Q: The target is the cobalamin biosynthesis protein CbiX from unclassified Verrucomicrobiota, possibly just one domain of it.

Target sequence: MPAKKKTGVLLVTHGSKLKEANWSMFPIVRELRRRLGNDCIAPCFMELGRPDIPTAVQKLICRGCNHLFVHAFFLVPGKHLQNDIPSIVKEALKDHRGVSFEIGDAMFTDPGLTDLVEQRLSHLLAGDNAIG

Starting binder sequence: SAEEEIEKYIDQLKQVFGPEVVKIIVSMYEKKKAKSKKAKGLNEKQYVAWALDVLEDIAVDVEEELKKNQ

Here is the predicted structure of the unmutated complex.
């Protein structure tokens, strides 16, 4: 019988030389796992941080995931993001023919992002304490 | 190797928490490793994935505890 679909989530960030910035991702992921009731969410970095994408893919496979939803946890896509992430994930899955993946939409297309930014800026602009 | 990848993650933690806090994190990791039947049956890639997951979980717990004491 075909295996029941089990989706794991790769939360991909670009990575930074500033390790505190990279670290900020991990409490966010713990909170996401808690809120969504789903332990199959793995953070990873394209570069400059650990775990890397192949390691996070392996983690989700070990948890029995047979479909990976790839979410880029940064604002805008670029050509490297649109090409590099799919290529890295495909290579990491080369020995796991029963596992598929899909790439989620970039965050900047979500109207909720604009709402968040508006909320953060509303007090500043209403007060208009120009420093210049 | 597996041990090199795990050490790279530990080095990342040292840059965030400093060496003294990381000694605590590694001590807790080693205790979990010694108790784990699952870790003993893993191939190299699986073992790295398991180890980093355990280290991440411990490190987040330790960070939360440090914030309570400040």
């Amino acid at each position: 019988m075909p295996a029941k679909k089990k989706t794991g989530v790769l939360l991909v960030t670009h990575g930074s030389k500033l390790k505190e910035a990279n670290w900020s991702m991990f409490p966010i992921v713990r909170e996401l796992r808690r809120r969504l009731g789903n332990d199959c969410i793995a953070p990873c970095f394209m570069e400059l941080g650990r775990p890397d994408i192949p390691t996070a893919v392996q983690k989700l496979i070990c948890r029995g995931c047979n479909h990976l939803f790839v979410h880029a946890f940064f604002l805008v896509p670029g050509k490297h993001l649109q090409n590099d992430i799919p290529s890295i994930v495909k290579e990491a899955l080369k020995d796991h023919r029963g596992v598929s993946f899909e790439i989620g939409d970039a965050m900047f297309t979500d109207p909720g992002l604009t709402d968040l930014v508006e909320q953060r800026l509303s007090h500043l602009l209403a007060g208009d304490n120009a420093i210049g | 190797s597996a041990e090199e990848e795990i050490e790279k993650y530990i080095d990342q933690l040292k840059q965030v928490f400093g060496p003294e806090v990381v000694k605590i994190i590694v001590s807790m990791y080693e205790k979990k490793k010694a108790k784990s039947k699952k870790a003993k049956g893993l191939n190299e890639k699986q073992y790295v994935a398991w180890a980093l997951d355990v280290l991440e979980d411990i490190a987040v717990d330790v960070e939360e505890e440090l914030k309570k004491n400040q």

A: All structures and binding effects here come from computer prediction, not laboratory measurement.

Q: Round one changes the binder's first helix: K to G at position 8 and Q to E at position 15. K8 lies against the target's R50, and Q15 against its K19. Is predicted binding tighter, looser or the same?

A: Tighter, so this becomes the current lead. G8 hardly reaches R50, while E15 stays against K19. Removing a positive charge beside arginine and adding a negative one beside lysine could both help, but their effects can't be separated.

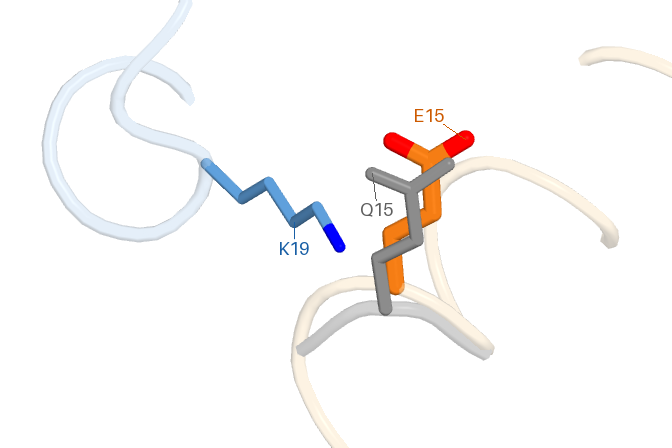
Q to E at position 15 beside the target's K19, with the old side chain gray, the new one orange and target residues blue. Each close-up shows one of several predicted models, with close polar atoms joined by dashes; the text counts only contacts that most of the models share.

Q: What happens with A to S at position 49, in the fourth helix, where alanine touches the target's K59 and C62?

A: Predicted binding stays put, and the lead keeps alanine. Serine makes the same contacts, probably because it is nearly as small.

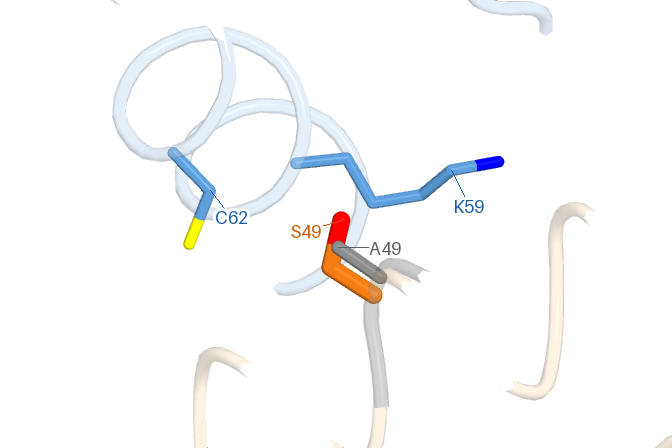
A to S at position 49, with the target's K59 and C62.

Q: Does binding go down with A to L at position 49, against those same residues?

A: Yes, it is predicted to fall. Leucine also reaches the target's Q58, but may be too bulky for the helix to sit comfortably.

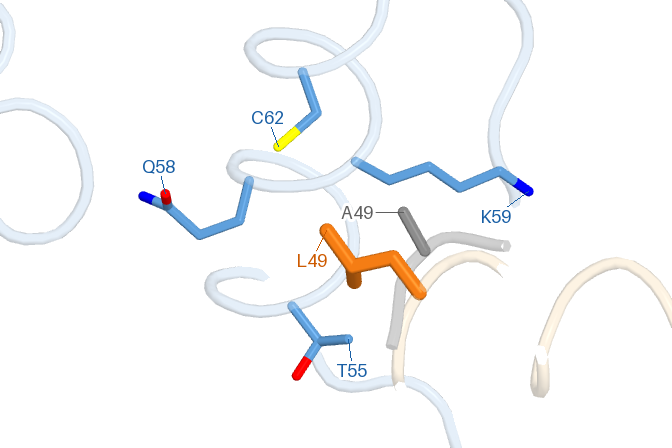
A to L at position 49, with the target's Q58, K59 and C62.

Q: F17, in the first helix, rests on the target's W23. What is the verdict on F to V at position 17?

A: Looser, in the prediction. Valine has no stable contact with the target and seems too short to replace the ring against tryptophan.

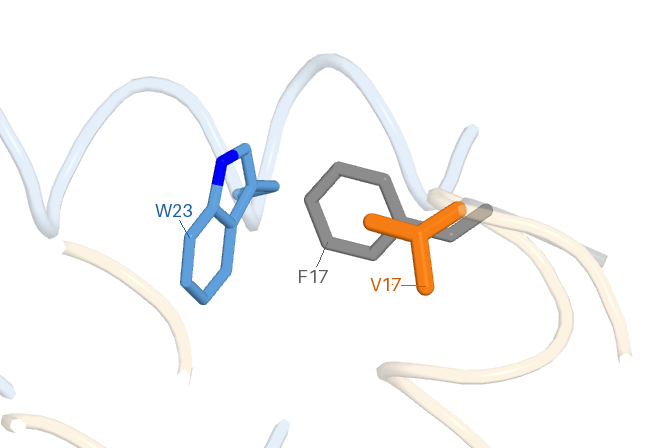
F to V at position 17, with the target's W23.

Q: Y9, on the same helix, touches the target's F26 and R50. What does Y to F at position 9 do?

A: Binding likely goes up, and this is the new lead. The contacts are unchanged, so they don't explain the gain. Perhaps the hydroxyl was costly to shield from water.

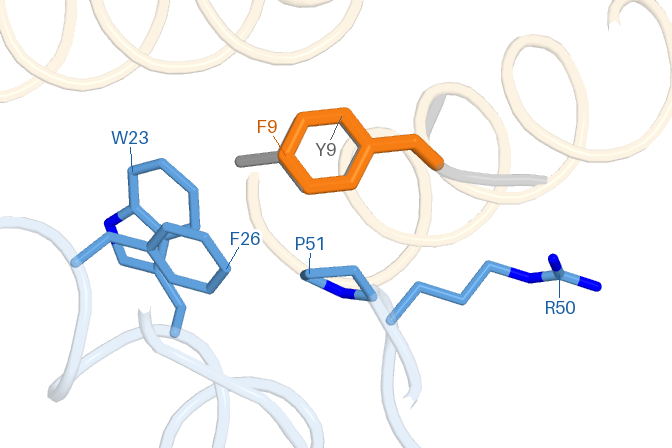
Y to F at position 9, with the target's W23, F26, R50 and P51.

Q: D61, in the fourth helix, forms a salt bridge with the target's R30. Does D to E at position 61 weaken binding?

A: Yes, weakening is predicted. Glutamate keeps the bridge and lies against R30, but the binder's D57 loses its own bridge to that arginine. The longer side chain may upset how the acids share it.

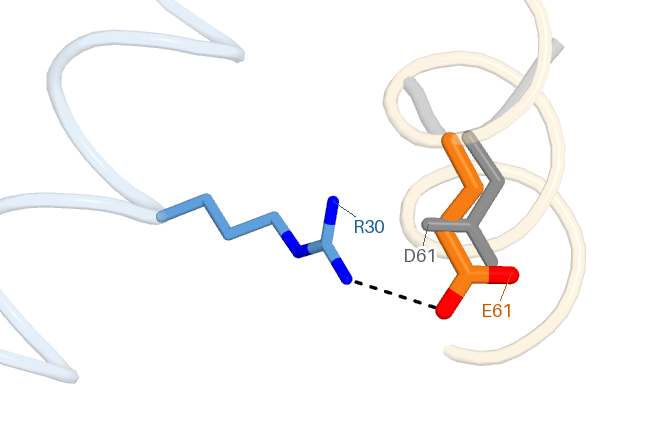
D to E at position 61, with the target's R30.

Q: Take F to Y at position 17, where the ring meets the target's W23. Tighter, looser or the same?

A: Much looser, as modelled. Tyrosine touches W23 and hydrogen-bonds to it, while the binder's F9 gains contact with W23 and its V60 loses it. The hydroxyl may disturb the nonpolar packing there.

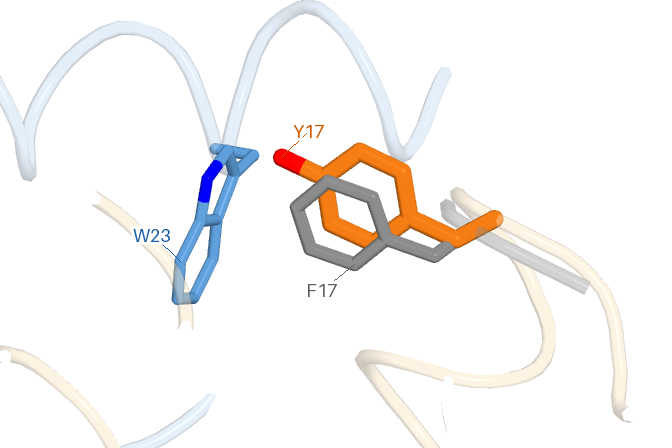
F to Y at position 17, with the target's W23.

Q: E56, in the fourth helix, touches the target's F26 and forms salt bridges with its R33 and K59. What follows from E to V at position 56?

A: Binding likely drops sharply. Valine touches W23 and F26, but both bridges vanish, along with several other binder contacts. Nonpolar packing seems a poor substitute for charge here.

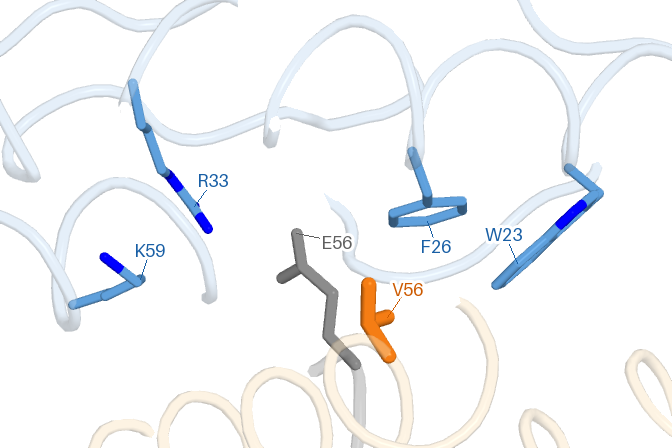
E to V at position 56, with the target's W23, F26, R33 and K59.

Q: Does binding fall with A to M at position 49, next to the target's K59 and C62?

A: Yes, a large fall is predicted. Methionine adds the target's T55 and Q58, but the binder's K45 and Q46 lose their hold on Q58 and C62. As with leucine, bulk probably props the surfaces apart.

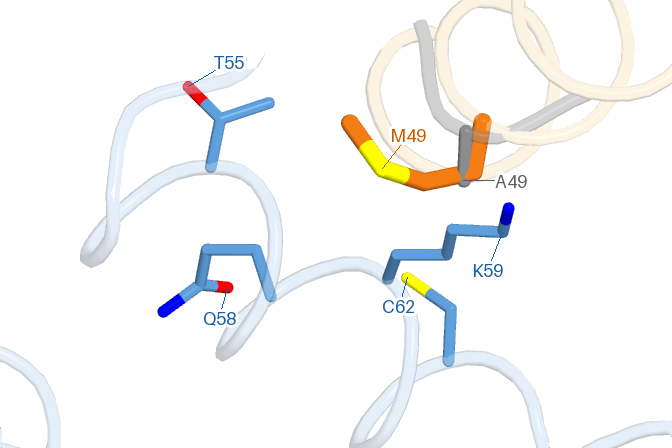
A to M at position 49, with the target's T55, Q58, K59 and C62.

Q: Q12, in the first helix, lies against the target's R50 and hydrogen-bonds to its backbone. Your verdict on Q to L at position 12?

A: Far looser, by prediction. Leucine touches the target's K19 instead. It can't make that hydrogen bond, which probably anchors the helix to the target's loop.

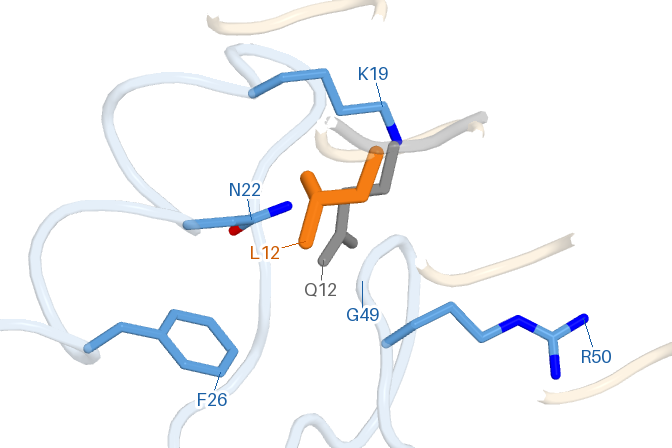
Q to L at position 12, with the target's K19, G49 and R50.

Q: This round pairs G to D at position 8 with V to D at position 60. G8 only grazes the target's R50, while V60, in the fourth helix, sits against its W23, F26 and R30. What happens?

A: Predicted binding drops steeply, and the binder can't be placed reliably, so its new contacts are unknown. A charge against aromatic rings is a plausible cause, but neither mutation is tested alone.

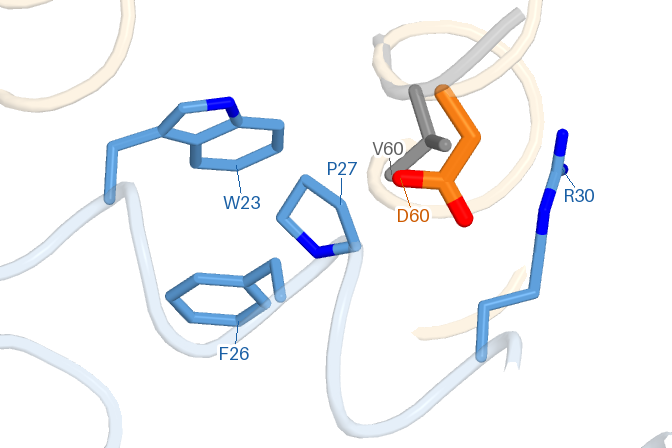
V to D at position 60, overlaid on the earlier design's pose, with the target's W23, F26, P27 and R30.

Q: Next come E to W at position 4 and Q to M at position 12. E4 brushes the target's R50, and Q12 bonds to its backbone. Does binding go down?

A: Yes, a long way in the prediction. W4 lies on R50, M12 turns to the target's K19 and W23, and the binder's F9 leaves R50. Losing the backbone bond fits the leucine result, though W4 may contribute.

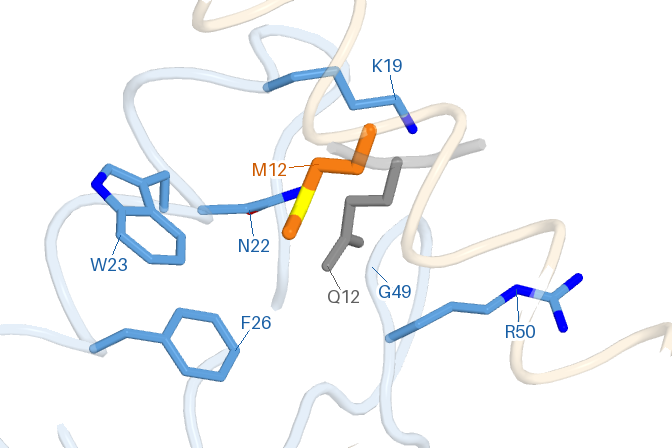
Q to M at position 12, with the target's K19, W23 and R50.

Q: And E to A at position 4, at the fringe of the target's R50: tighter, looser or the same?

A: About the same in the model, so the lead keeps E4. Alanine is just as peripheral. The binder's E5 loses a hydrogen bond to the target's T55, apparently at little cost.

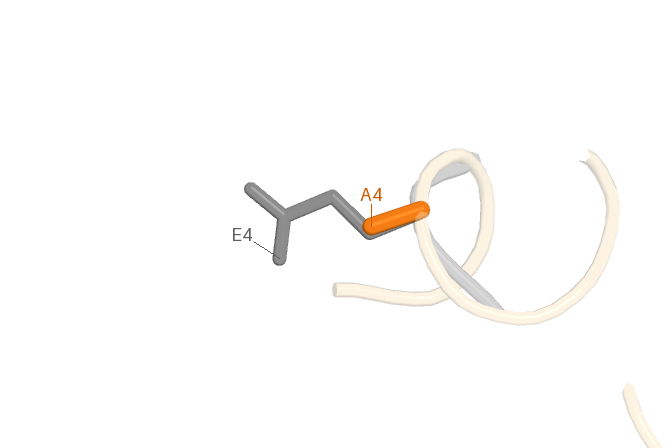
E to A at position 4, with no target residue near enough to draw.

Q: Besides that bond, E5 forms a salt bridge with the target's R50 and sits near its negative D52. What does E to W at position 5 do?

A: Binding likely falls a great deal. Tryptophan lies against R50 and D52 without either polar link. The salt bridge probably matters more than relieving the repulsion.

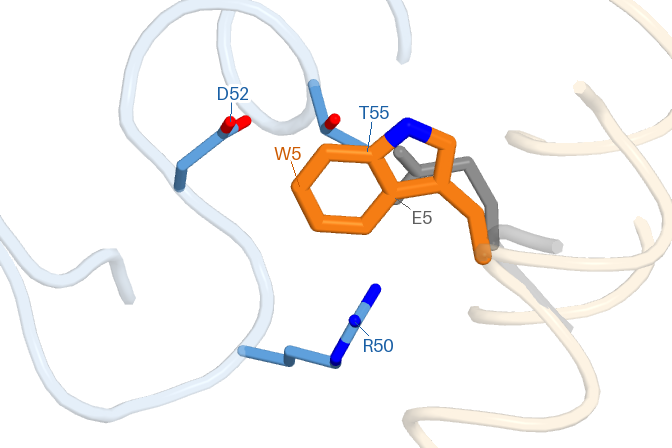
E to W at position 5, with the target's R50, D52 and T55.

Q: F9 touches the target's F26 and R50. Does F to L at position 9 lower binding?

A: Yes, it is expected to. Leucine loses F26 and only skims R50, suggesting that it takes an aromatic ring to span the two.

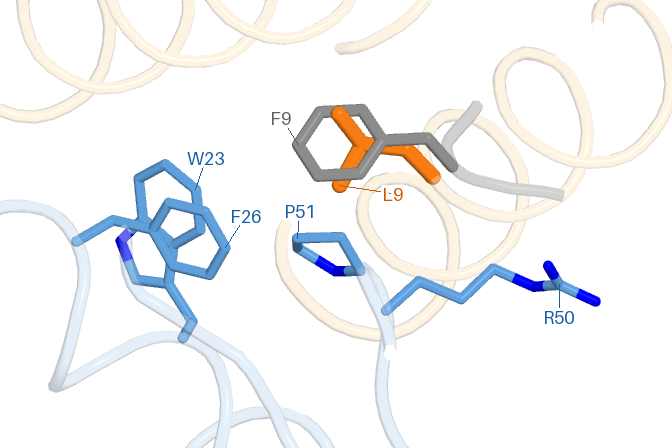
F to L at position 9, with the target's W23, F26, R50 and P51.

Q: The binder's L52, in the fourth helix, scarcely meets the target's T55 and K59. What is the verdict on L to Y at position 52?

A: Tighter, as predicted, and it becomes the lead. Tyrosine settles against the target's P51 and K59, probably filling space that leucine left open. The binder's Q12 gains the target's G49, and its E5 moves away from D52 and trades its hydrogen bond to T55 for packing. The binder's D53 loses its bridge to K59.

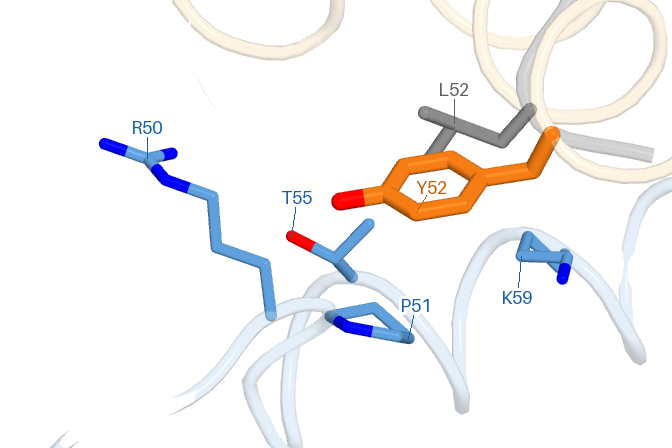
L to Y at position 52, with the target's P51, T55 and K59.

Q: What happens with E to W at position 56, where glutamate touches the target's F26 and pairs with its R33 and K59?

A: Binding likely goes down. Tryptophan spreads over the target's F26, V29, R30, R33 and P43, but gives up both bridges, and the binder's Y52 leaves K59. Broad packing and a new bridge from the binder's D53 to R33 may explain why it costs less than valine.

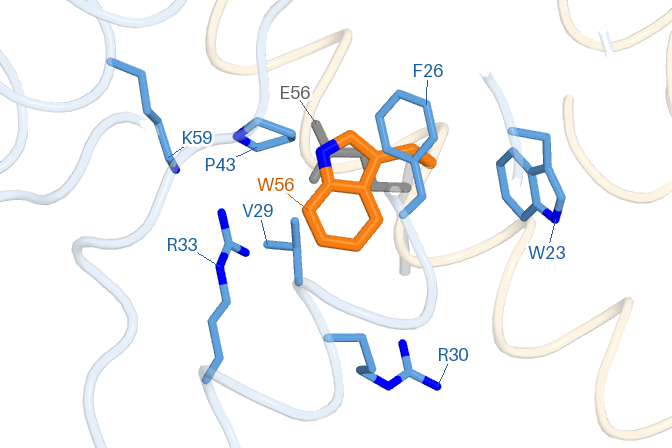
E to W at position 56, with the target's F26, V29, R30, R33 and P43.

Q: Q12 now touches the target's G49 and R50, still bonding to the R50 backbone. Does Q to W at position 12 reduce binding?

A: Yes, the predicted loss is large. Tryptophan touches the target's N22, W23, F26 and G49 and bonds to the backbone of L48. Like leucine and methionine, it abandons R50, and the new contacts apparently can't compensate.

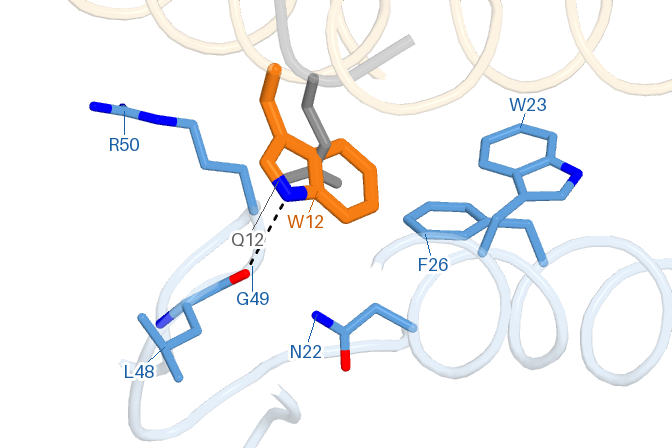
Q to W at position 12, with the target's N22, W23, F26, L48, G49 and R50.

Q: Which design is best overall?

A: The one carrying K to G at position 8, Y to F at position 9, Q to E at position 15 and L to Y at position 52. It is predicted to bind far better than the start, with a confidently modelled interface.

Final binder sequence: SAEEEIEGFIDQLKEVFGPEVVKIIVSMYEKKKAKSKKAKGLNEKQYVAWAYDVLEDIAVDVEEELKKNQ

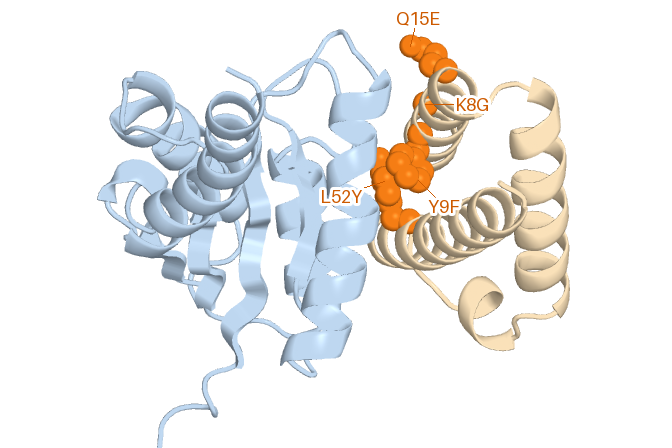
The whole final complex, with the target pale blue, the binder pale orange and the side chains changed from the start as orange spheres.

Q: What does this target want from a binder?

A: The predictions favor a nonpolar patch over the target's W23 and F26, made by the binder's F9, L13, V16, F17, A59 and V60. At positions 9 and 17, phenylalanine does better than tyrosine or the smaller side chains tried.

Around that patch, they favor acids facing the target's positive residues: the binder's E5 with R50, E56 with R33 and K59, D53 with R63, and D57, D61 and E64 with R30. Position 12 prefers glutamine for the R50 backbone, position 49 a small side chain, and position 52 tyrosine against the target's P51 and K59.

They argue against bulk at binder position 49, a longer acid at 61, nonpolar replacements at 5, 12 or 56 and, less certainly, a charge at 60. Extra contacts tend not to pay when they displace a well-placed salt bridge or hydrogen bond.